Fitting a helical minibinder to a Spirosoma DUF596 protein

The site on this DUF596 domain-containing protein from Spirosoma posed a problem of mixed chemistry. Its helices and loops presented phenylalanines and tyrosines alongside aspartates and glutamates, so a binder had to cover aromatic rings without burying charged groups that had no partner. All structures and binding outcomes described here were computed by a prediction model, not measured.

The target sequence: MTLSIDTYTSIIDHLKSQFFATGELWAVTAYANDYGIIGDYTSYKNRIDLFSSVLEEILRMKEARVGSKGEFLSGSPEEQDTQFKNAFPTTLEEMNEKAAYWWYLDECPGGLVWYTDIDDNEFETSPTGDGRFYLWT

The starting binder, an 83-residue helical miniprotein: MSRKTKLLLEYLSRVKDNLKELAEENPSLEDYFEDVKEEIEQREAVVDDDDATSEEKRDAMRKYNKAMRKFAKALTAEEEARQ

Predicted starting complex, target first:
């Protein structure tokens, strides 16, 4: 699934401006038509495909990384996205039951880690030693 | 208020309602829920505030994630205890 640059920018800028996490990205997929995206977003497959498309673009644009417990997920954007696709609950019913907290369970590959210029005392130590500060979600 | 902002506030309200239901079914989660409820309400206030600074948004998100991680860990422990 490929969206227009303007559509990606609209979603990603909104997520970044609020330091949103993967749960908020999942919420965006339920309301895709408010971002001008056409399709049936009652469909679990279509929501996963949209989630994946935006996540890959975030990673390709280097706006954020995926990480958990102080460590970044390895692999290309596509390889990291595949880990999410494989980790989602099998059914929409199960995902709807868990959507509030699933992002914080060990079965979730990780959360968004936004680059920031501001030292965050909770995650002060950069695990990569690259001189950047990170907001771990 | 923009439509996108309203949708996010609806999302946060649903998170709060879902976690409240879990806490009602599992009394051991009640204190964890009260902590996360406070942080959800702080996020709602920041999301609804056009004048909120980037630092205020970051702080609210950080506290929310910390409370959610604690809730999720407690929920997992409760579910494992029932197996």
């Amino acid at each position: 699934m490929t969206l227009s640059i303007d559509t990606y920018t609209s979603i990603i800028d909104h997520l970044k401006s609020q330091f949103f996490a993967t749960g908020e990205l999942w919420a965006v997929t339920a309301y895709a038509n408010d971002y001008g995206i056409i399709g049936d977003y009652t469909s679990y497959k279509n929501r996963i495909d949209l989630f994946s498309s935006v996540l890959e673009e975030i990673l390709r644009m280097k706006e954020a990384r995926v990480g958990s417990k102080g460590e970044f997920l390895s692999g290309s954007p596509e390889e990291q996205d595949t880990q999410f696709k494989n980790a989602f609950p099998t059914t929409l019913e199960e995902m709807n039951e868990k959507a509030a907290y699933w992002w914080y369970l060990d079965e979730c590959p990780g959360g968004l880690v936004w680059y920031t210029d501001i030292d965050d005392n909770e995650f002060e130590t950069s695990p990569t030693g690259d001189g950047r500060f990170y907001l771990w979600t | 208020m923009s439509r996108k902002t309203k949708l996010l506030l609806e999302y946060l309200s649903r998170v709060k309602d879902n976690l409240k239901e879990l806490a009602e079914e599992n009394p051991s989660l009640e204190d964890y829920f009260e902590d996360v409820k406070e942080e959800i309400e702080q996020r709602e206030a920041v999301v609804d505030d056009d004048d909120a600074t980037s630092e205020e948004k970051r702080d609210a998100m950080r506290k929310y994630n910390k409370a959610m991680r604690k809730f999720a860990k407690a929920l997992t422990a409760e579910e494992e205890a029932r197996q």

The binder's first helix lay along target residues including Ala27, Tyr31 and Asp34, its third ran from Phe19 to Tyr104, and its second supplied Arg43 to the target's Glu24. Each mutant was built on the best design so far, called the template, and compared with it. Swaps always name binder residues.

Lys4Arg/Leu8Val/Met68Lys was predicted to bind much less strongly than the starting design. Arg4 kept the hydrogen bond to the target's Ser10 but left Tyr35, while Val8 still touched Phe20. Met68 had rested on the target's Tyr101 and Tyr104; lysine gave up Tyr101 and bonded to the Ala100 backbone. Binder Arg43 also lost its salt bridge. A charge among those rings may have been costly, though the swaps were not tested separately.

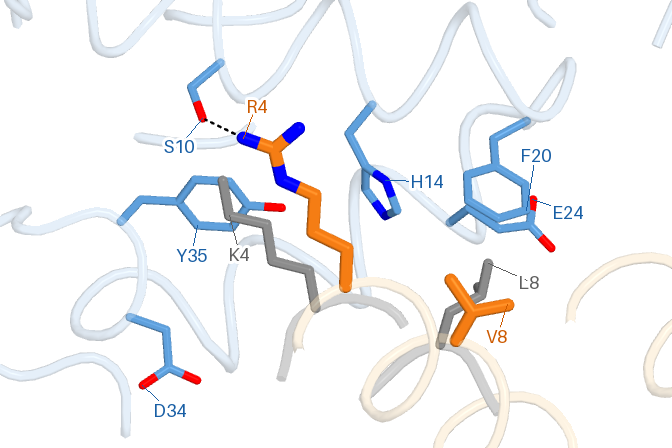
Lys4Arg and Leu8Val near target Ser10, His14, Phe20 and Tyr35, with old side chains in gray, new ones in orange and target residues in blue. Here and below, any dashes link polar atoms that lie close in one sampled model; the text goes by what most predictions agree on, which may be fewer bonds.

Lys57Glu/Met61Tyr was classed as strongly affinity-reducing in the prediction. Glu57 hydrogen-bonded to the target's Gln18 but abandoned Phe19. Met61 had nestled among target Phe19, Phe20, Ala21 and Thr137, whereas tyrosine bonded to Glu24 and the Ala21 backbone and lost Phe19 and Thr137. The new hydrogen bonds apparently could not repay the lost packing.

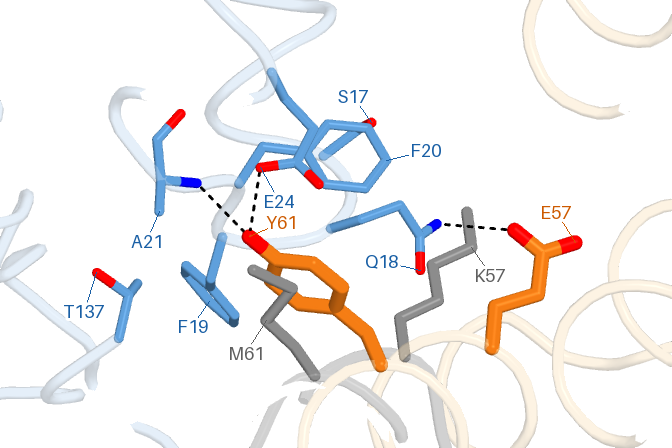
Met61Tyr and Lys57Glu beside target Gln18, Phe19, Phe20, Ala21 and Glu24.

Val15Ala/Lys66Arg/Ala72Met hurt predicted binding. Shortening Val15 nearly removed its contact with the target's Ala100, and position 66 stayed peripheral. Met72 reached past target Tyr104 to Tyr101 and Leu105, but binder Leu75 came off Tyr101, so the longer side chain may simply have displaced a neighbor.

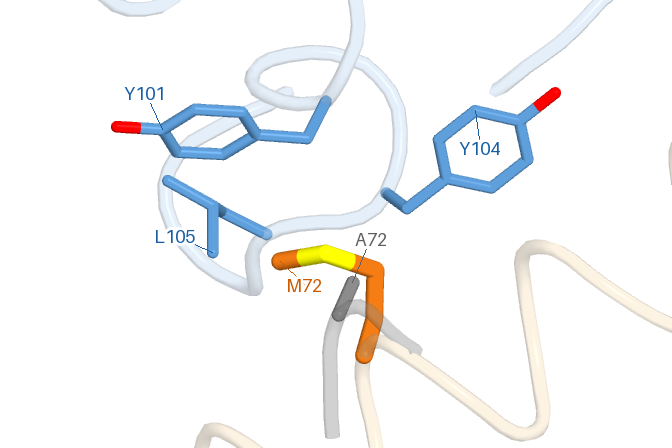
Ala72Met with target Tyr101, Tyr104 and Leu105.

With Leu7Ser/Tyr64Phe, the binder was expected to hold less tightly. Leu7 had covered the target's Tyr31 and Asp34, and serine reached only Tyr31. Position 64 merely grazed the target with either ring, which made the lost hydrophobic bulk at 7 the likelier cause.

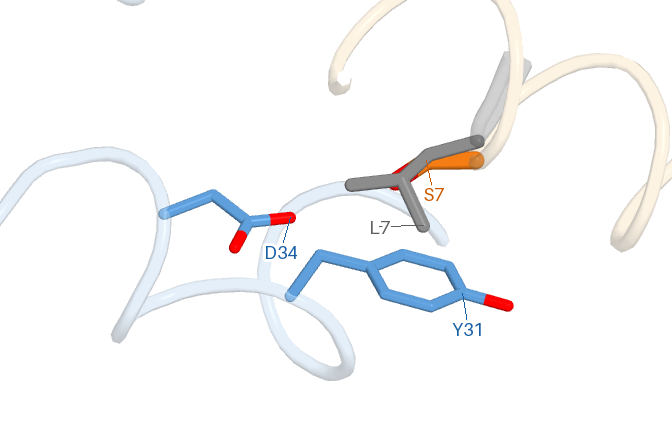
Leu7Ser next to target Tyr31 and Asp34.

Asn18Arg/Arg58Leu/Arg69Tyr came out as affinity-enhancing in the model and became the template. Asn18 had hardly reached the target's Ala100; arginine lay against it and bonded to the Glu97 backbone. Leu58 kept the old arginine's contacts with target Phe19, Ile118 and Leu135, without bringing a charge to that oily patch. Tyr69 stayed on target Tyr104 and traded the Glu122 salt bridge for packing against Thr137. Each change was chemically plausible, but their shares of the gain were unknown.

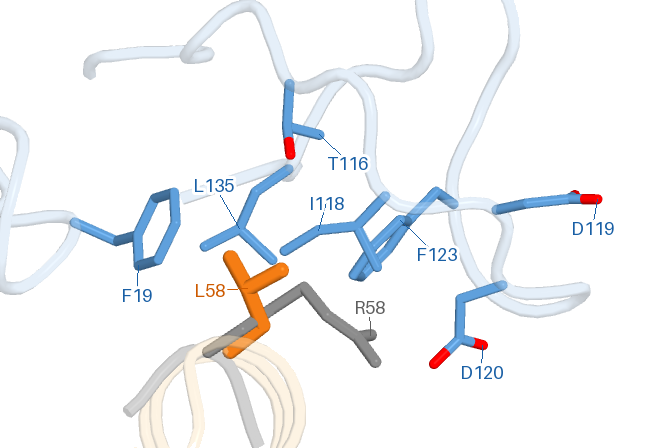
Arg58Leu among target Phe19, Ile118, Phe123 and Leu135.

Leu22Val/Leu58Arg neither helped nor hurt predicted binding, and the template stayed. Val22 all but withdrew from the target's Tyr101, while the restored Arg58 kept Phe19 and Leu135 but missed Ile118. These small packing losses seemed tolerable.

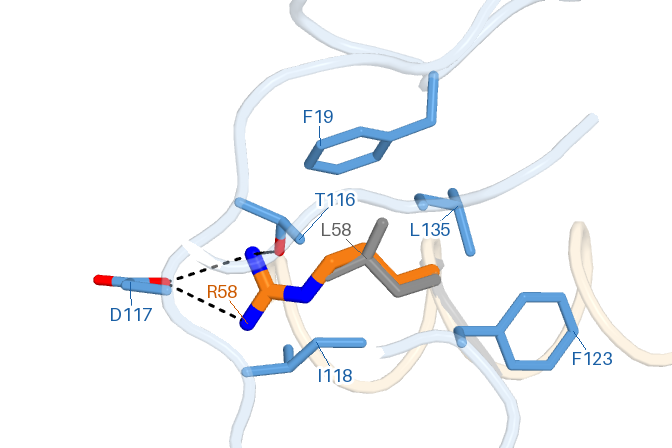
Leu58Arg with target Phe19, Ile118 and Leu135.

Leu7Met/Leu58Arg was modelled to bind about as strongly as the template and was not kept either. Met7 held the target's Tyr31 and added Val28. This time Arg58 retained Phe19 and exchanged Ile118 and Leu135 for a salt bridge to Asp117. The repeated tolerance of arginine suggested that Leu58 alone did not explain the earlier gain.

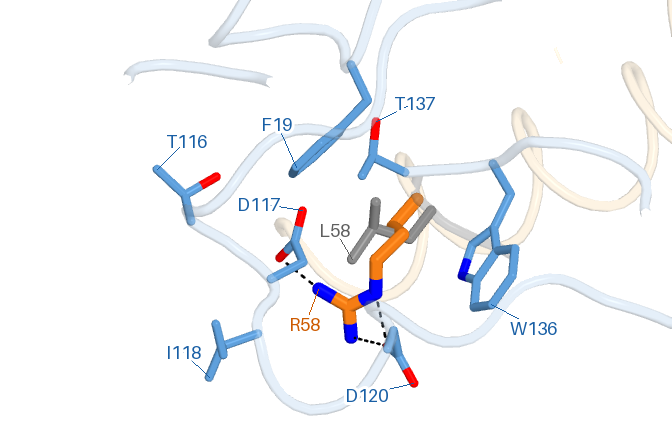
Leu58Arg near target Phe19, Asp117 and Ile118.

The model classed Met68Leu/Ala72Glu as affinity-reducing. Leu68 touched the same target tyrosines as methionine, while Glu72 spread from Tyr104 onto Tyr101 and Leu105. Binder Lys73 gained a salt bridge to target Asp106, but binder Leu19 lost Tyr101. As with Met72, a larger residue here coincided with a neighbor leaving that ring, hinting at crowding.

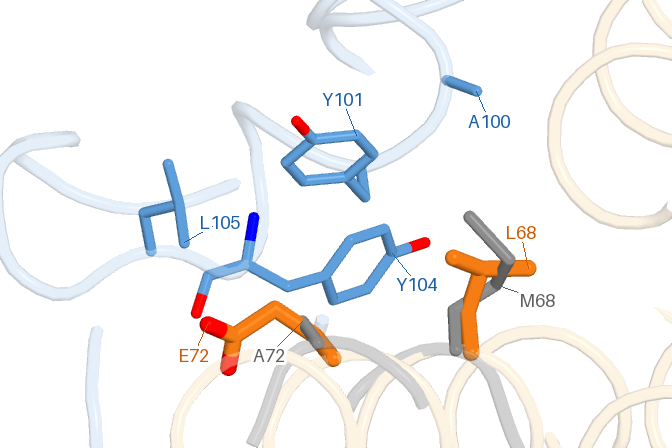
Met68Leu and Ala72Glu against target Tyr101, Tyr104 and Leu105.

Tyr11Phe/Arg43Phe/Leu58Ile weakened computed binding. Phe11 kept the target's Glu24 but lost Gly23 and Ala27, and Ile58 stayed on Phe19 while shifting from Ile118 and Leu135 to Phe123. Phe43 only brushed Phe20 and could not replace arginine's salt bridge, which may have left target Glu24 short of a partner.

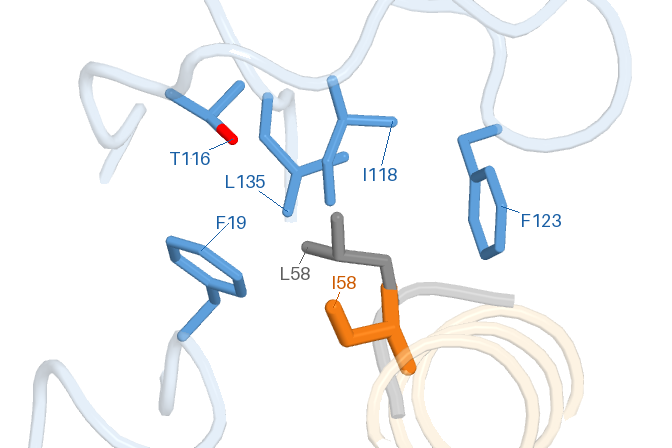
Leu58Ile among target Phe19, Ile118, Phe123 and Leu135.

Glu10Ile/Leu19Lys/Leu22Ser was predicted to bind far less strongly. The model could not place this mutant reliably, so its contacts were unknown. In the template, Glu10 scarcely met the target's Tyr31, but both leucines leaned on Tyr101. Making them polar plausibly stripped that ring of its hydrophobic cover.

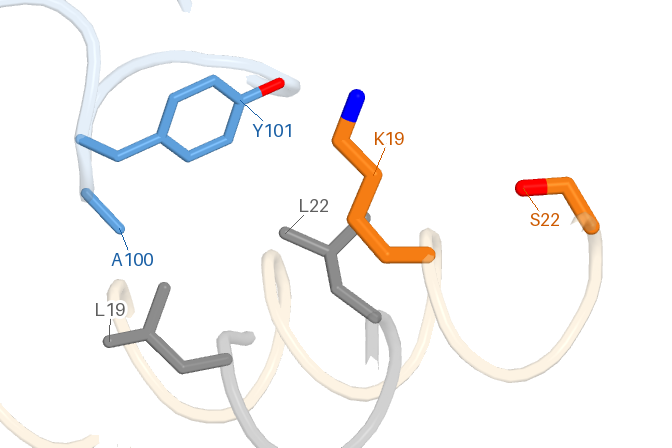
Leu19Lys and Leu22Ser, overlaid on the template's pose, near target Ala100 and Tyr101.

Lys4Asn/Glu10Val/Met61Tyr fell into the affinity-reducing class by prediction. Asn4 bonded to the target's His14 in place of lysine's contacts with Ser10 and Tyr35, and Val10 remained marginal. Met61 packed against target Ala21 in this template; tyrosine added Phe19 and a bond to the Thr137 backbone. Yet binder Arg3 lost its salt bridge to Asp34 and binder Leu19 slipped off Tyr101, so local gains may have come at the expense of the overall fit.

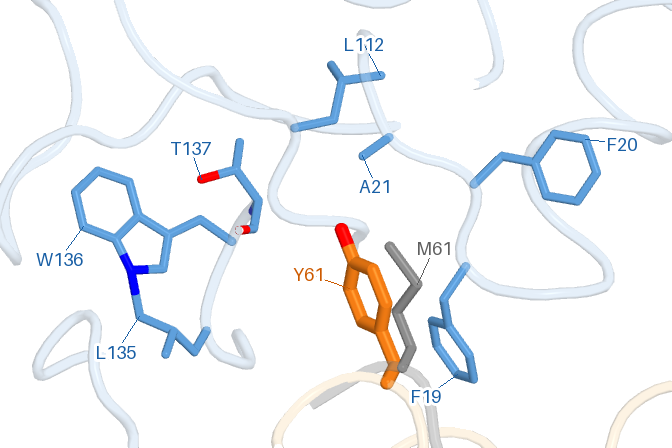
Met61Tyr with target Phe19, Ala21 and Thr137.

Tyr11Phe/Leu22Phe/Arg43Asn also hurt binding in the model. Phe11 preserved tyrosine's packing on target Gly23, Glu24 and Ala27. Phe22 stayed on target Tyr101, although binder Leu19 lost it. Asn43 made no lasting contact, again removing the Glu24 salt bridge, but the missing hydroxyl at 11 was shared with the Phe43 mutant and could not be excluded as a cause.

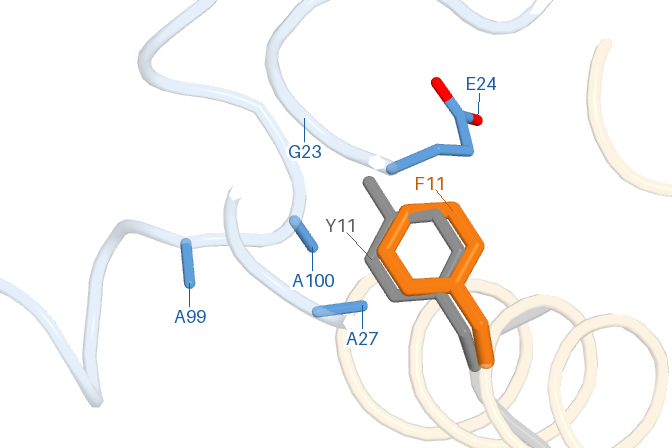
Tyr11Phe over target Gly23, Glu24 and Ala27.

Given Lys57Arg/Arg62Asp, the binder was expected to bind just as strongly, and the template was unchanged. Arg57 kept the target's Gln18 and Phe19 and added a hydrogen bond to Gln18. Asp62 gave up the salt bridge to target Glu122 and touched Leu135. Either that bridge mattered little or Arg57 compensated.

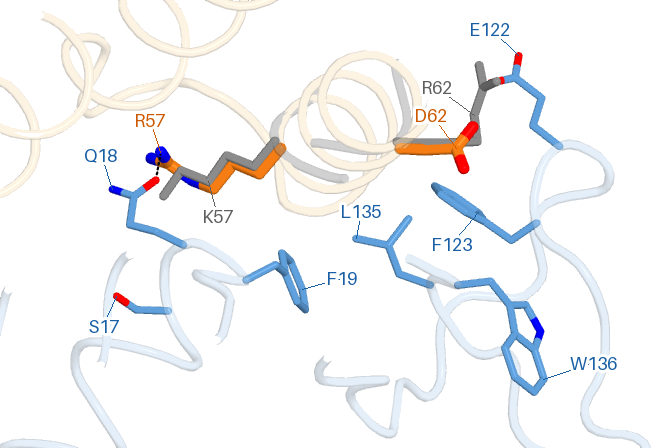
Lys57Arg and Arg62Asp with target Gln18, Phe19, Glu122 and Leu135.

Arg18Gln/Met61Lys/Arg62Lys was computed to be sharply affinity-reducing. Gln18 stayed on the target's Ala100, with backbone bonds to Asn96 and Ala100 replacing that to Glu97. Lys62 exchanged the Glu122 salt bridge for a backbone bond and packing on Phe123 and Glu124. Lys61 left Ala21 to pair with Glu24. The contacts did not explain so large a drop, though a long, charged residue may have suited position 61 poorly.

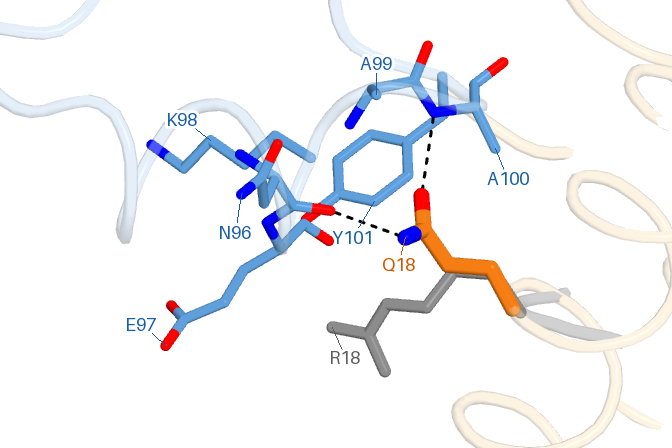
Arg18Gln beside target Asn96, Glu97 and Ala100.

Arg43Asn/Asn65Met/Met68Phe badly hurt predicted binding and yielded no trustworthy arrangement of the complex. The swaps removed the partner of target Glu24, eliminated Asn65's hydrogen bond to Tyr104, and put a rigid ring where methionine had fitted against Tyr101 and Tyr104. Any of these could have contributed.

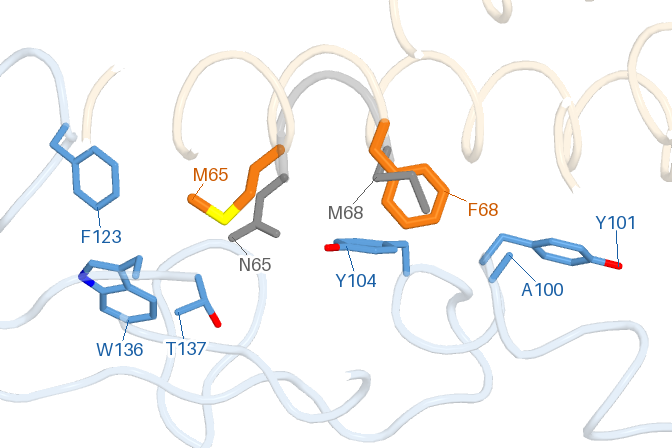
Met68Phe and Asn65Met near target Tyr101, Tyr104 and Thr137.

Glu55Arg/Met61Ser was predicted to bind more strongly and became the template. Glu55 had rested on the target's Ile118 in an acidic loop; arginine formed a salt bridge to Asp120 and bonded to the Asp119 backbone. Ser61 left Ala21 to touch Phe19 and hydrogen-bond to its backbone. Binder Arg43 also gained bonds to the target's Gln18 and Phe19 backbone, perhaps because the small serine made room.

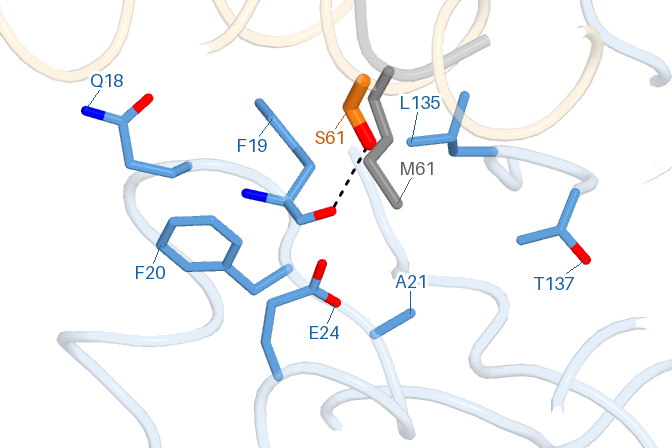
Met61Ser with target Gln18, Phe19, Phe20 and Ala21.

Ser54Leu/Arg55Asn was affinity-neutral in the model and was not carried forward. Leu54 packed on target Phe19 and Ile118, which serine had only skimmed, while Asn55 lost arginine's links to Asp119 and Asp120. The new packing may have offset that loss, or Arg55 may have contributed little.

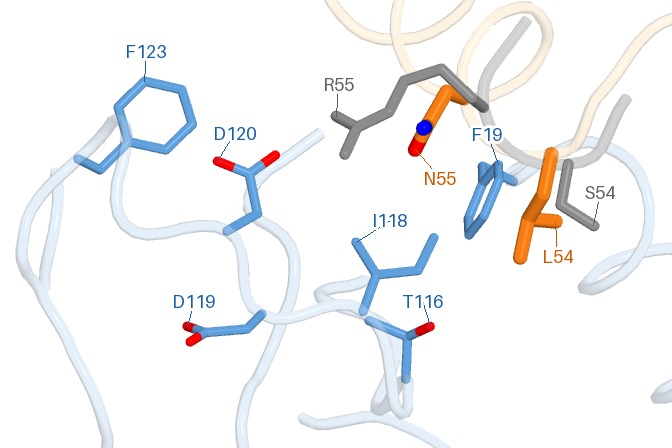
Ser54Leu and Arg55Asn near target Phe19, Ile118, Asp119 and Asp120.

The best design overall carried Asn18Arg/Glu55Arg/Arg58Leu/Met61Ser/Arg69Tyr. It was predicted to bind far better than the start, with a confidently modelled interface.

Its sequence: MSRKTKLLLEYLSRVKDRLKELAEENPSLEDYFEDVKEEIEQREAVVDDDDATSREKLDASRKYNKAMYKFAKALTAEEEARQ

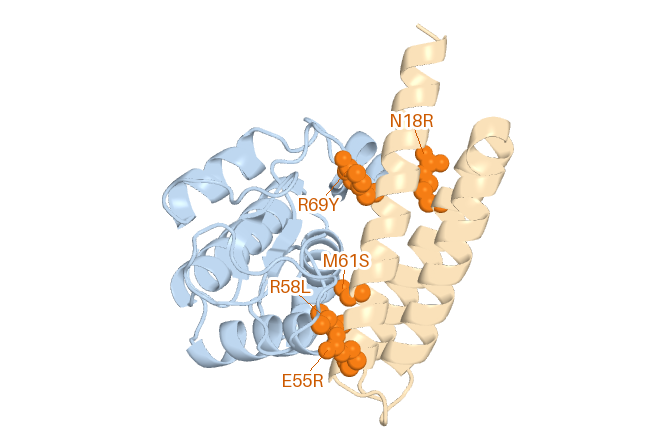
The final complex, with the target in pale blue, the binder in pale orange and side chains that differ from the start as orange spheres.

The predictions favored nonpolar cover for the target's aromatic rings: leucine or methionine at binder position 7 for Tyr31, Leu19 with leucine or valine at 22 for Tyr101, and Met68 and Tyr69 for Tyr104. Leu58 suited the patch around target Phe19, although arginine was tolerated. Binder Tyr11 and Val15 lay over the target's Ala27 and Ala100, respectively.

Among the binder's polar residues, the favored design used Lys4 for target Ser10, Arg43 for Glu24, Asn65 for Tyr104, and Arg18 and a small Ser61 for the target's backbone. Position 57 did well with lysine or arginine, while the salt bridges from 55 and 62 appeared replaceable.

The predictions disfavored mutants with tyrosine or lysine at 61, larger residues at 72, polar residues at 7, 19 and 22, or replacements for Arg43 or Met68. Because swaps always came in groups, these preferences remained inferences, but extra contacts were repeatedly a poor bargain when they came with the loss of existing packing on the target's rings.